# Side-chain replacements in a nanobody designed against an archaeal MoaD/ThiS family protein

The starting design is a nanobody (VHH) that sits against an extended loop of its target, a MoaD/ThiS family protein from Archaea.

Target sequence: MMQQQQHVLIRLVGDGGEHELTMAEGATVREALLAANLLPSLHIVSHEQQVLPMTTALQGDVTLEVTRIASGG

Starting nanobody: EVQLVESGGGLVQPGGSLTLSCAASGFLSSDDVLAWYRQAPGKKRELVAFIDEEGYIYYMDSVKGRFTISRDNAKNSVYLQMNSLRAEDTAVYYCAATASDKLKGSWGQGTLVTVSS

The two are predicted to dock like this:
Amino acid sequence: MMQQQQHVLIRLVGDGGEHELTMAEGATVREALLAANLLPSLHIVSHEQQVLPMTTALQGDVTLEVTRIASGG
Amino acid sequence: EVQLVESGGGLVQPGGSLTLSCAASGFLSSDDVLAWYRQAPGKKRELVAFIDEEGYIYYMDSVKGRFTISRDNAKNSVYLQMNSLRAEDTAVYYCAATASDKLKGSWGQGTLVTVSS
């Protein structure tokens, strides 16, 4: 098997650039941010315009939107 | 599946106040992100405020100091106190709850807030 059965492709878009991450199934939003070198304390992560908890487990391939909250409006 | 019902919207003059309430029909976990969004006519829905699972509170810049989000776990409810209302706050306001084990949360039907002279 060239690929483990429990990996997901996570694409981050928006603030902080575009990242494509291959992570274990069940990796959290926080872990995805850290893998992209983005500080969880400075970012909001959304899916289909809904803010996700940092502890959200990512069980399938997904694109997530990243917004930085440290910059003024 | 949690069902959310917003209430408290209405017509108010600029500078006035309203309290929006969101009652959940199912259990709201303290691990959920609870949020208020709004959508003005002809505009995209925007995030107004949220309380995350750690108790961190976020407000969009235009409402900071005027709006206060809160939760009452015993009443299974979330609130948005809106003070010093402006015409630009006119929108349908939606409550949302997003659990850590799902990518999509629950939405309410919305409650209309109109700020007009």
């Amino acid at each position: 098997m060239m690929q483990q059965q429990q990996h997901v492709l996570i694409r981050l878009v928006g603030d902080g650039g575009e990242h494509e991450l291959t992570m274990a199934e069940g990796a959290t939003v926080r872990e995805a941010l850290l893998a992209a070198n983005l500080l969880p304390s400075l970012h909001i992560v959304s899916h289909e315009q809904q803010v996700l908890p940092m502890t959200t487990a990512l069980q399938g391939d997904v694109t997530l939107e990243v917004t930085r909250i440290a910059s003024g409006g | 599946e949690v069902q959310l019902v917003e209430s408290g919207g209405g017509l108010v003059q600029p500078g006035g106040s309203l309290t929006l309430s969101c009652a959940a029909s199912g259990f709201l976990s303290s691990d959920d992100v609870l949020a208020w969004y709004r959508q003005a006519p002809g505009k995209k829905r925007e995030l107004v405020a949220f309380i995350d699972e750690e108790g961190y509170i976020y407000y969009m810049d235009s409402v900071k100091g005027r709006f206060t989000i809160s939760r009452d776990n015993a009443k299974n409810s979330v609130y948005l106190q809106m003070n010093s209302l402006r015409a630009e706050d006119t929108a349908v306001y939606y409550c949302a709850a997003t659990a850590s084990d799902k990518l999509k949360g629950s939405w309410g039907q919305g409650t209309l807030v109109t700020v007009s002279s």

Numbering is sequential along each chain and follows no antibody scheme. Nanobody residues V33, L47, F50 and T98 pack around target V51 and P53, while Y37 and E53 hydrogen-bond to the loop's backbone. In CDR3, S100 forms a backbone hydrogen bond with target A57, and L103 rests against target H47, L52 and V62. However plausible, these structures and all the binding effects below are computed predictions, not measurements.

(1) Introduced into the starting design, T98E produces a large predicted loss in binding. The CDR3 threonine packs against target P53, whereas the mutant cannot be placed reliably. A longer, charged side chain probably fits poorly against the nonpolar proline ring.

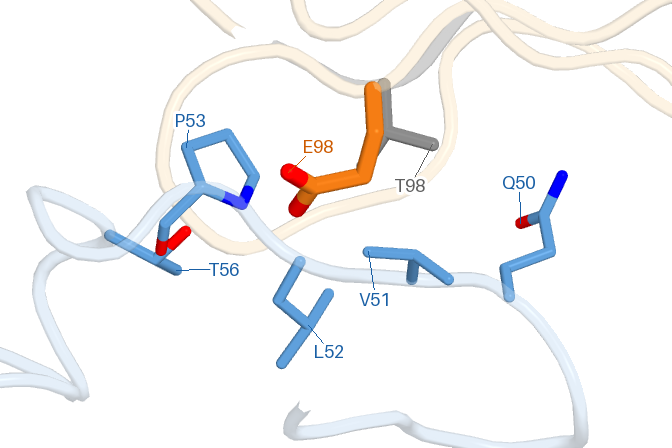
T98E overlaid on the parent pose near target V51, L52 and P53, with the old side chain gray, the new one orange and target residues blue. Throughout, dashed lines are the polar contacts of just the one model drawn; the description keeps to bonds found in a majority of the models.

(2) The next mutant, Y58F/L103S/K104R, is predicted to hurt binding severely. In the parent sequence, Y58 contacts target I44, L103 meets target H47, L52 and V62, and K104 only grazes the surface. The mutant has no dependable pose. Losing the leucine's nonpolar bulk is a plausible cause, although the replacements are not separated.

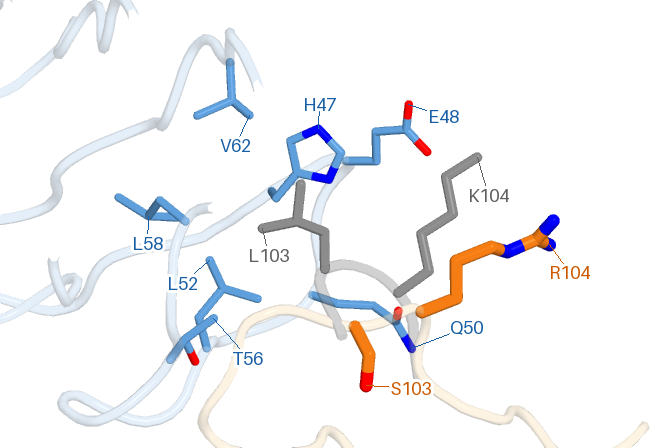
L103S and K104R overlaid on the parent pose near target H47, E48, Q50, L52 and V62.

(3) Between S100E and the parent sequence, the predicted advantage goes to the parent. The small serine lies against target P53 and T55, where glutamate may be hard to accommodate, but the mutant's placement is too uncertain to confirm this.

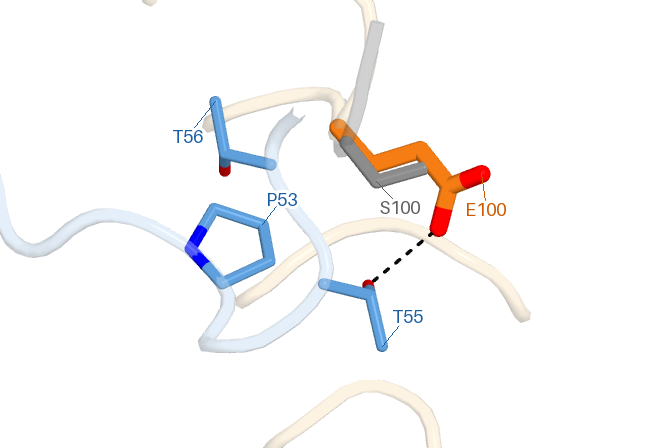
S100E beside target P53, T55 and T56.

(4) Predicted binding after F50Y is reduced. The CDR2 phenylalanine covers target I44 and V51, and no reliable pose emerges for the mutant. The added hydroxyl may be costly to bury against these hydrophobic side chains.

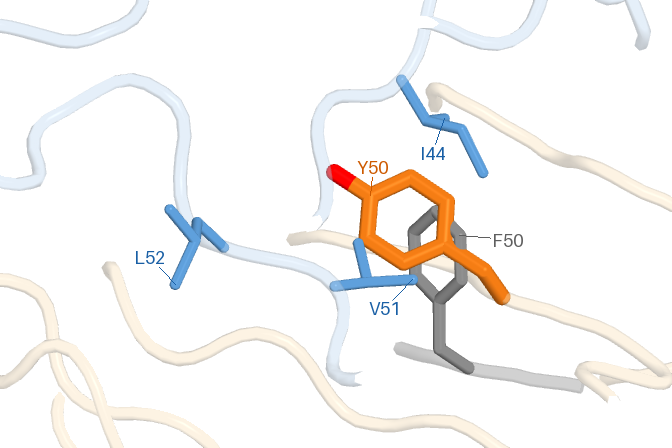
F50Y beside target I44, V51 and L52.

(5) Placed in the parent sequence, Y56R produces a gain in predicted binding. The CDR2 tyrosine only brushes target I69, whereas arginine hydrogen-bonds to the backbone of target P40, S41 and H43. Its guanidinium group likely suits the exposed carbonyls at this helix end, outweighing the lost contacts of Y58 with target I44 and L103 with target V62. Y56R is carried forward.

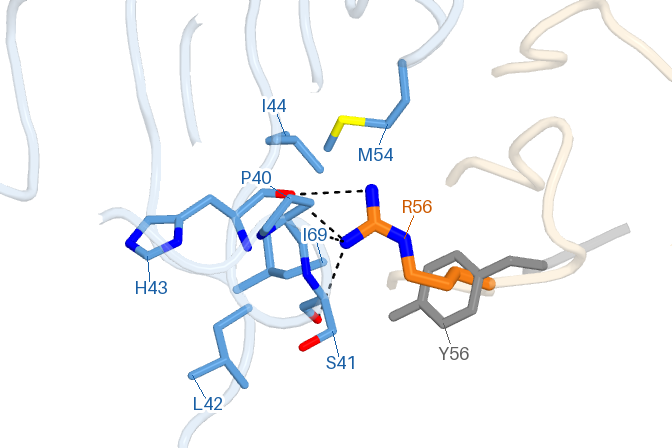
Y56R with target P40, S41, H43 and I69.

(6) S100P, in CDR3, is predicted to help binding. Proline keeps the packing against target P53 and T55, although the backbone bond to target A57 is absent from this model. The contacts do not explain the gain, which may reflect a stiffer loop. S100P joins the parent sequence.

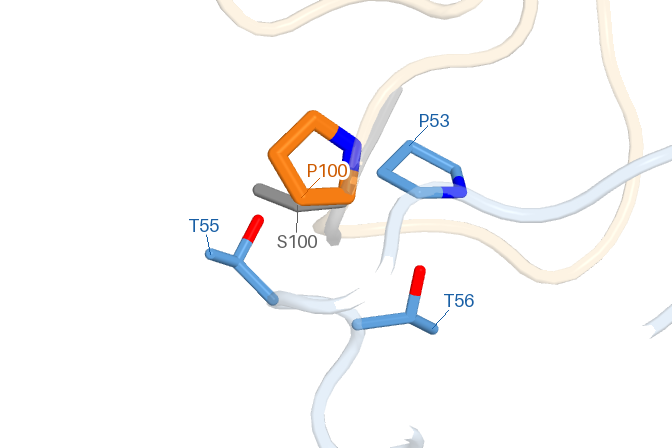
S100P beside target P53, T55 and T56.

(7) D31N against the parent sequence is a predicted tie. Both side chains at this CDR1 position hardly reach target P53, so the charge appears to matter little. D31 stays.

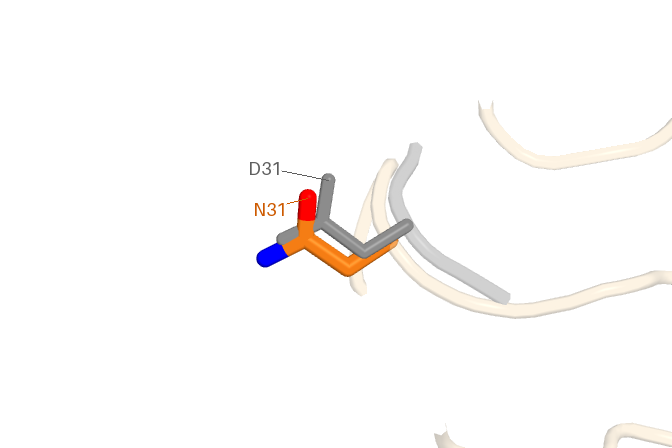
D31N, with no target residue near enough to be drawn.

(8) Modelled binding after F50Y/L103Y is sharply reduced. Y50 keeps target I44 but loses target V51. Y103 retains target H47 and trades target L52 for T56, L58, V62 and a bond to the Q59 backbone, while nanobody T98 gains a bond to the target V51 backbone. These additions apparently cannot compensate for the original hydrophobic fit, and either replacement may contribute.

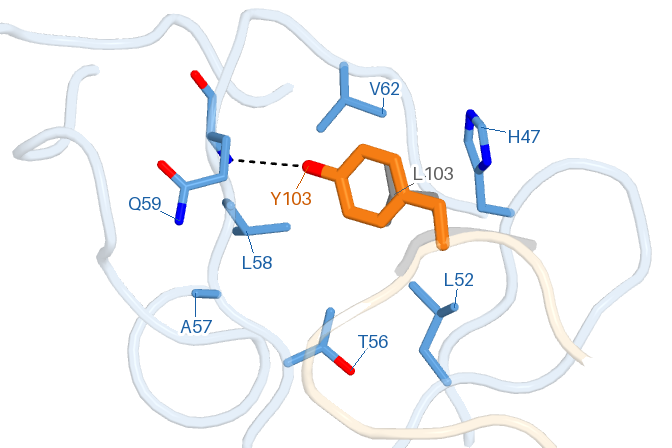
L103Y among target H47, L52, T56, L58, Q59 and V62.

(9) In the parent sequence, L103Q/G105K produces a predicted loss in binding. Glutamine makes no stable contact where leucine meets target H47 and L52. K105 bonds to target H47 and lies against target Q50, but the glycine's backbone bond to Q50 disappears, as does P100 packing on target T55. A polar residue at 103 is again a suspect, though not tested alone.

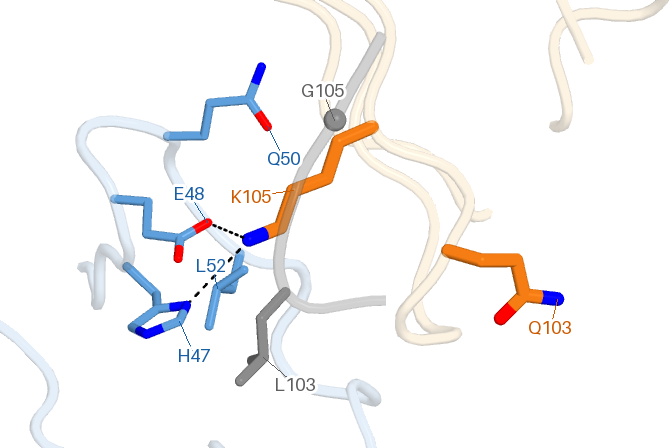
L103Q/G105K near target H47, Q50 and L52, with the parent overlaid on the mutant pose.

(10) The pair E53D/G105A is expected to help binding. In CDR2, the shorter aspartate keeps the glutamate's contacts with target P53 and M54 and adds hydrogen bonds to the backbone and side chain of target T55. A105 preserves the backbone bond to target Q50. Elsewhere, E54 gains packing on target M54 and W107 bonds to target Q50, while P100 loses target T55. Both replacements are carried forward, their shares unresolved here.

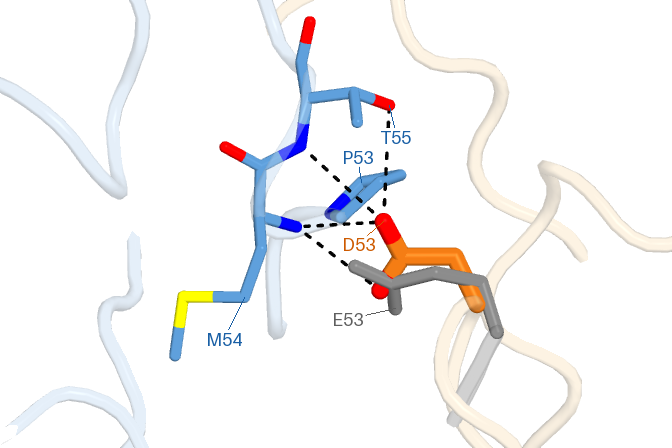
E53D beside target P53, M54 and T55.

(11) Comparing D53Y with the parent sequence gives the parent a large predicted advantage. Tyrosine merely rests on target T55, giving up the aspartate's hydrogen bonds and its packing on target P53 and M54. E54 also loses target M54, and R56 loses target S41. The ring seems a poor substitute for a compact hydrogen-bond acceptor.

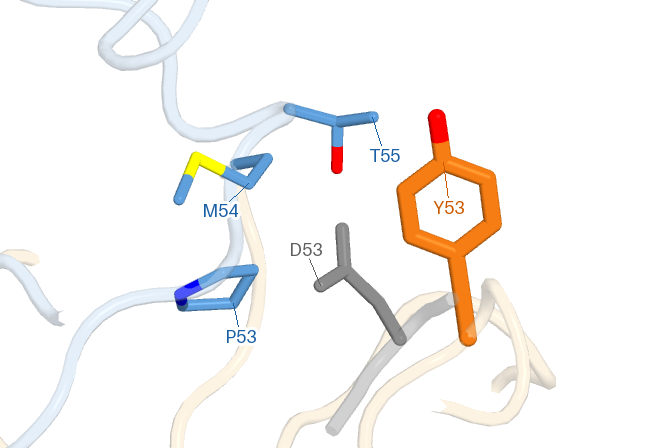
D53Y beside target P53, M54 and T55.

(12) Computed binding after R56L/Y58W/L103H is greatly reduced. L56 touches target I69 but cannot reproduce the arginine's hydrogen bonds, and W58 contacts target I69 as tyrosine does. H103 leaves target H47 and L52 for A57 and L58, while P100 and W107 lose their bonds to target A57 and Q50. With both CDR2 and CDR3 disturbed, no single cause can be assigned.

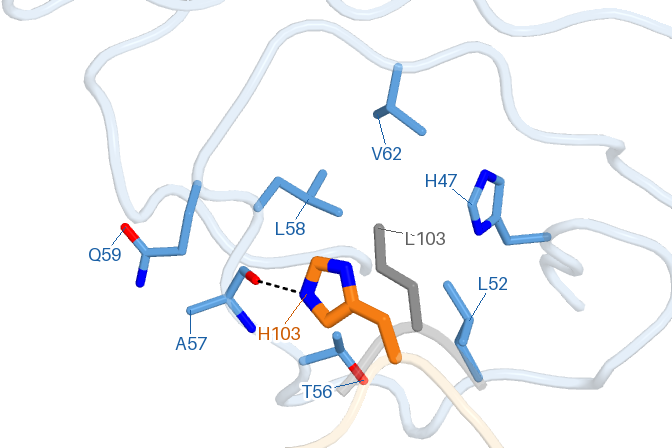
L103H among target H47, L52, A57 and L58.

(13) Introduced into the parent sequence, the reversion D53E produces essentially no change in predicted binding. Glutamate keeps target P53 and the bond to the target M54 backbone but loses the bonds to target T55. Renewed packing of Y58 on target I44 and P100 on target T55 may compensate. Either acid appears adequate, suggesting that G105A contributes to the earlier gain. D53 stays.

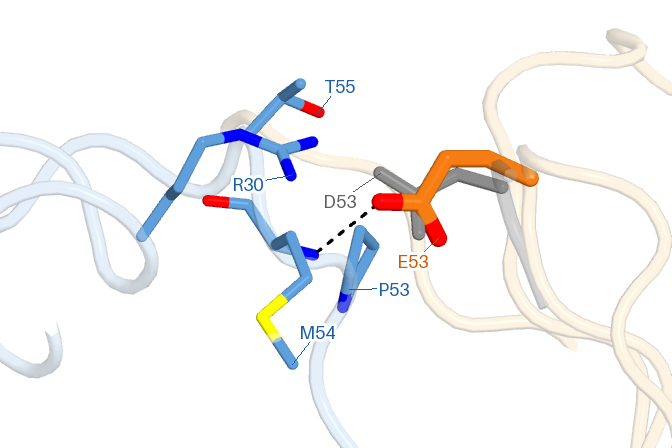
D53E with target R30, P53, M54 and T55.

(14) P100L is predicted to hurt binding. Leucine still meets target P53 but lacks the backbone bond to target A57 that proline makes in the current parent. The result is consistent with proline holding CDR3 in a favorable shape.

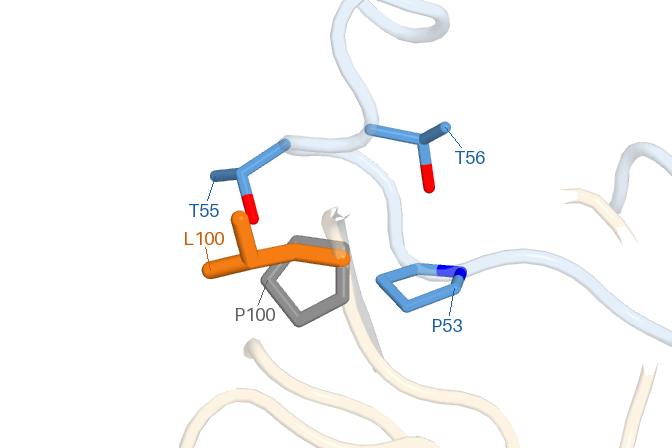
P100L beside target P53, T55 and T56.

(15) For L103Y versus the parent sequence, the prediction strongly favors the parent. Tyrosine still touches target H47, reaches target T56 and L58, and bonds to the backbone of target A57 and Q59. However, it loses target L52 and the backbone bond to H47. The ring probably cannot occupy the leucine's niche, and its extra contacts do not make up for that.

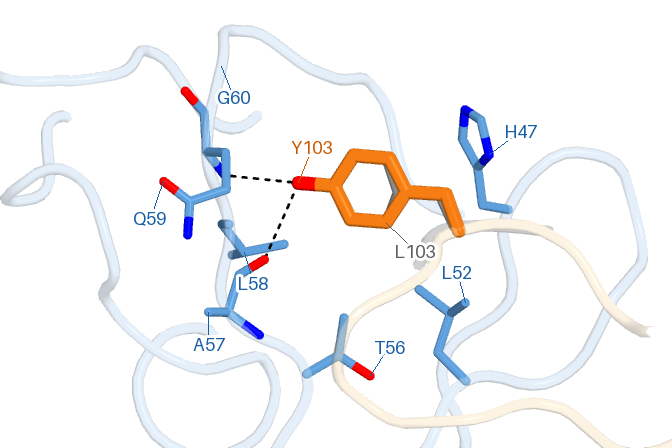
L103Y among target H47, L52, T56, A57, L58 and Q59.

(16) Predicted binding after D31S/E54F is about unchanged. S31 remains peripheral. In CDR2, F54 exchanges a salt bridge with target R30 for packing against it and keeps contact with target M54, possibly an even trade. Neither replacement is kept.

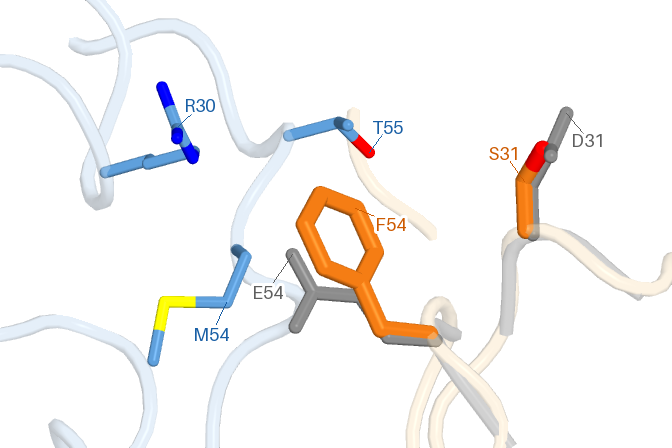
D31S/E54F with target R30, M54 and T55.

(17) Added to the parent sequence, E54Y/A99P/K104R produces a predicted gain in binding. In place of the salt bridge, Y54 hydrogen-bonds to target R30 and packs on both target R30 and M54. P99 and R104, like their predecessors, scarcely touch the target, although proline may stiffen CDR3. The tyrosine offers the most visible explanation, but its effect is not isolated. All three are kept.

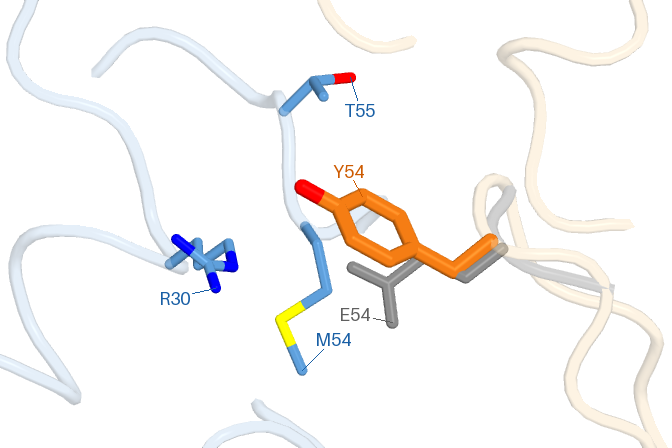
E54Y with target R30, M54 and T55.

The best design overall carries E53D/E54Y/Y56R/A99P/S100P/K104R/G105A. It is predicted to bind far better than the starting nanobody, and its interface is modelled with confidence.

Final nanobody: EVQLVESGGGLVQPGGSLTLSCAASGFLSSDDVLAWYRQAPGKKRELVAFIDDYGRIYYMDSVKGRFTISRDNAKNSVYLQMNSLRAEDTAVYYCAATPPDKLRASWGQGTLVTVSS

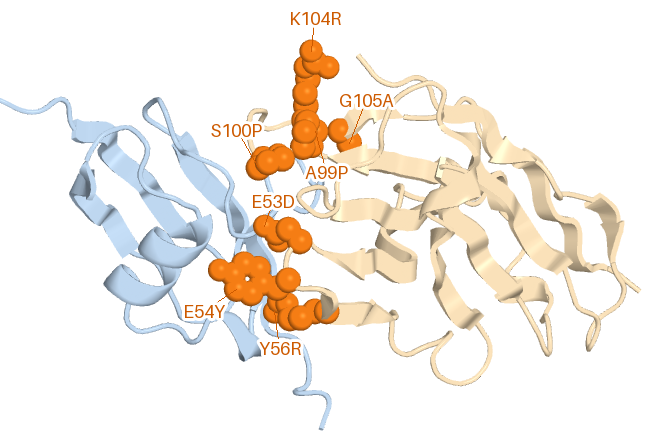
The final complex, with the target pale blue, the nanobody pale orange and side chains that differ from the start as orange spheres.

The predictions favor a binder that covers target I44, V51 and P53 with close-fitting, largely nonpolar side chains (V33, L47, F50 and T98) and sets leucine 103 against target H47 and L52. Around this core, they favor an acid at 53 for the backbone near target M54, arginine at 56 for the backbone of target P40 and H43, and proline at 100. Alanine at 105 beside target Q50 and tyrosine at 54 beside target R30 have less direct support, because each arrives with other replacements. The changes to avoid are glutamate at 98 or 100, leucine at 100, tyrosine at 50, 53 or 103 and, judging from combined mutants, polar residues at 103.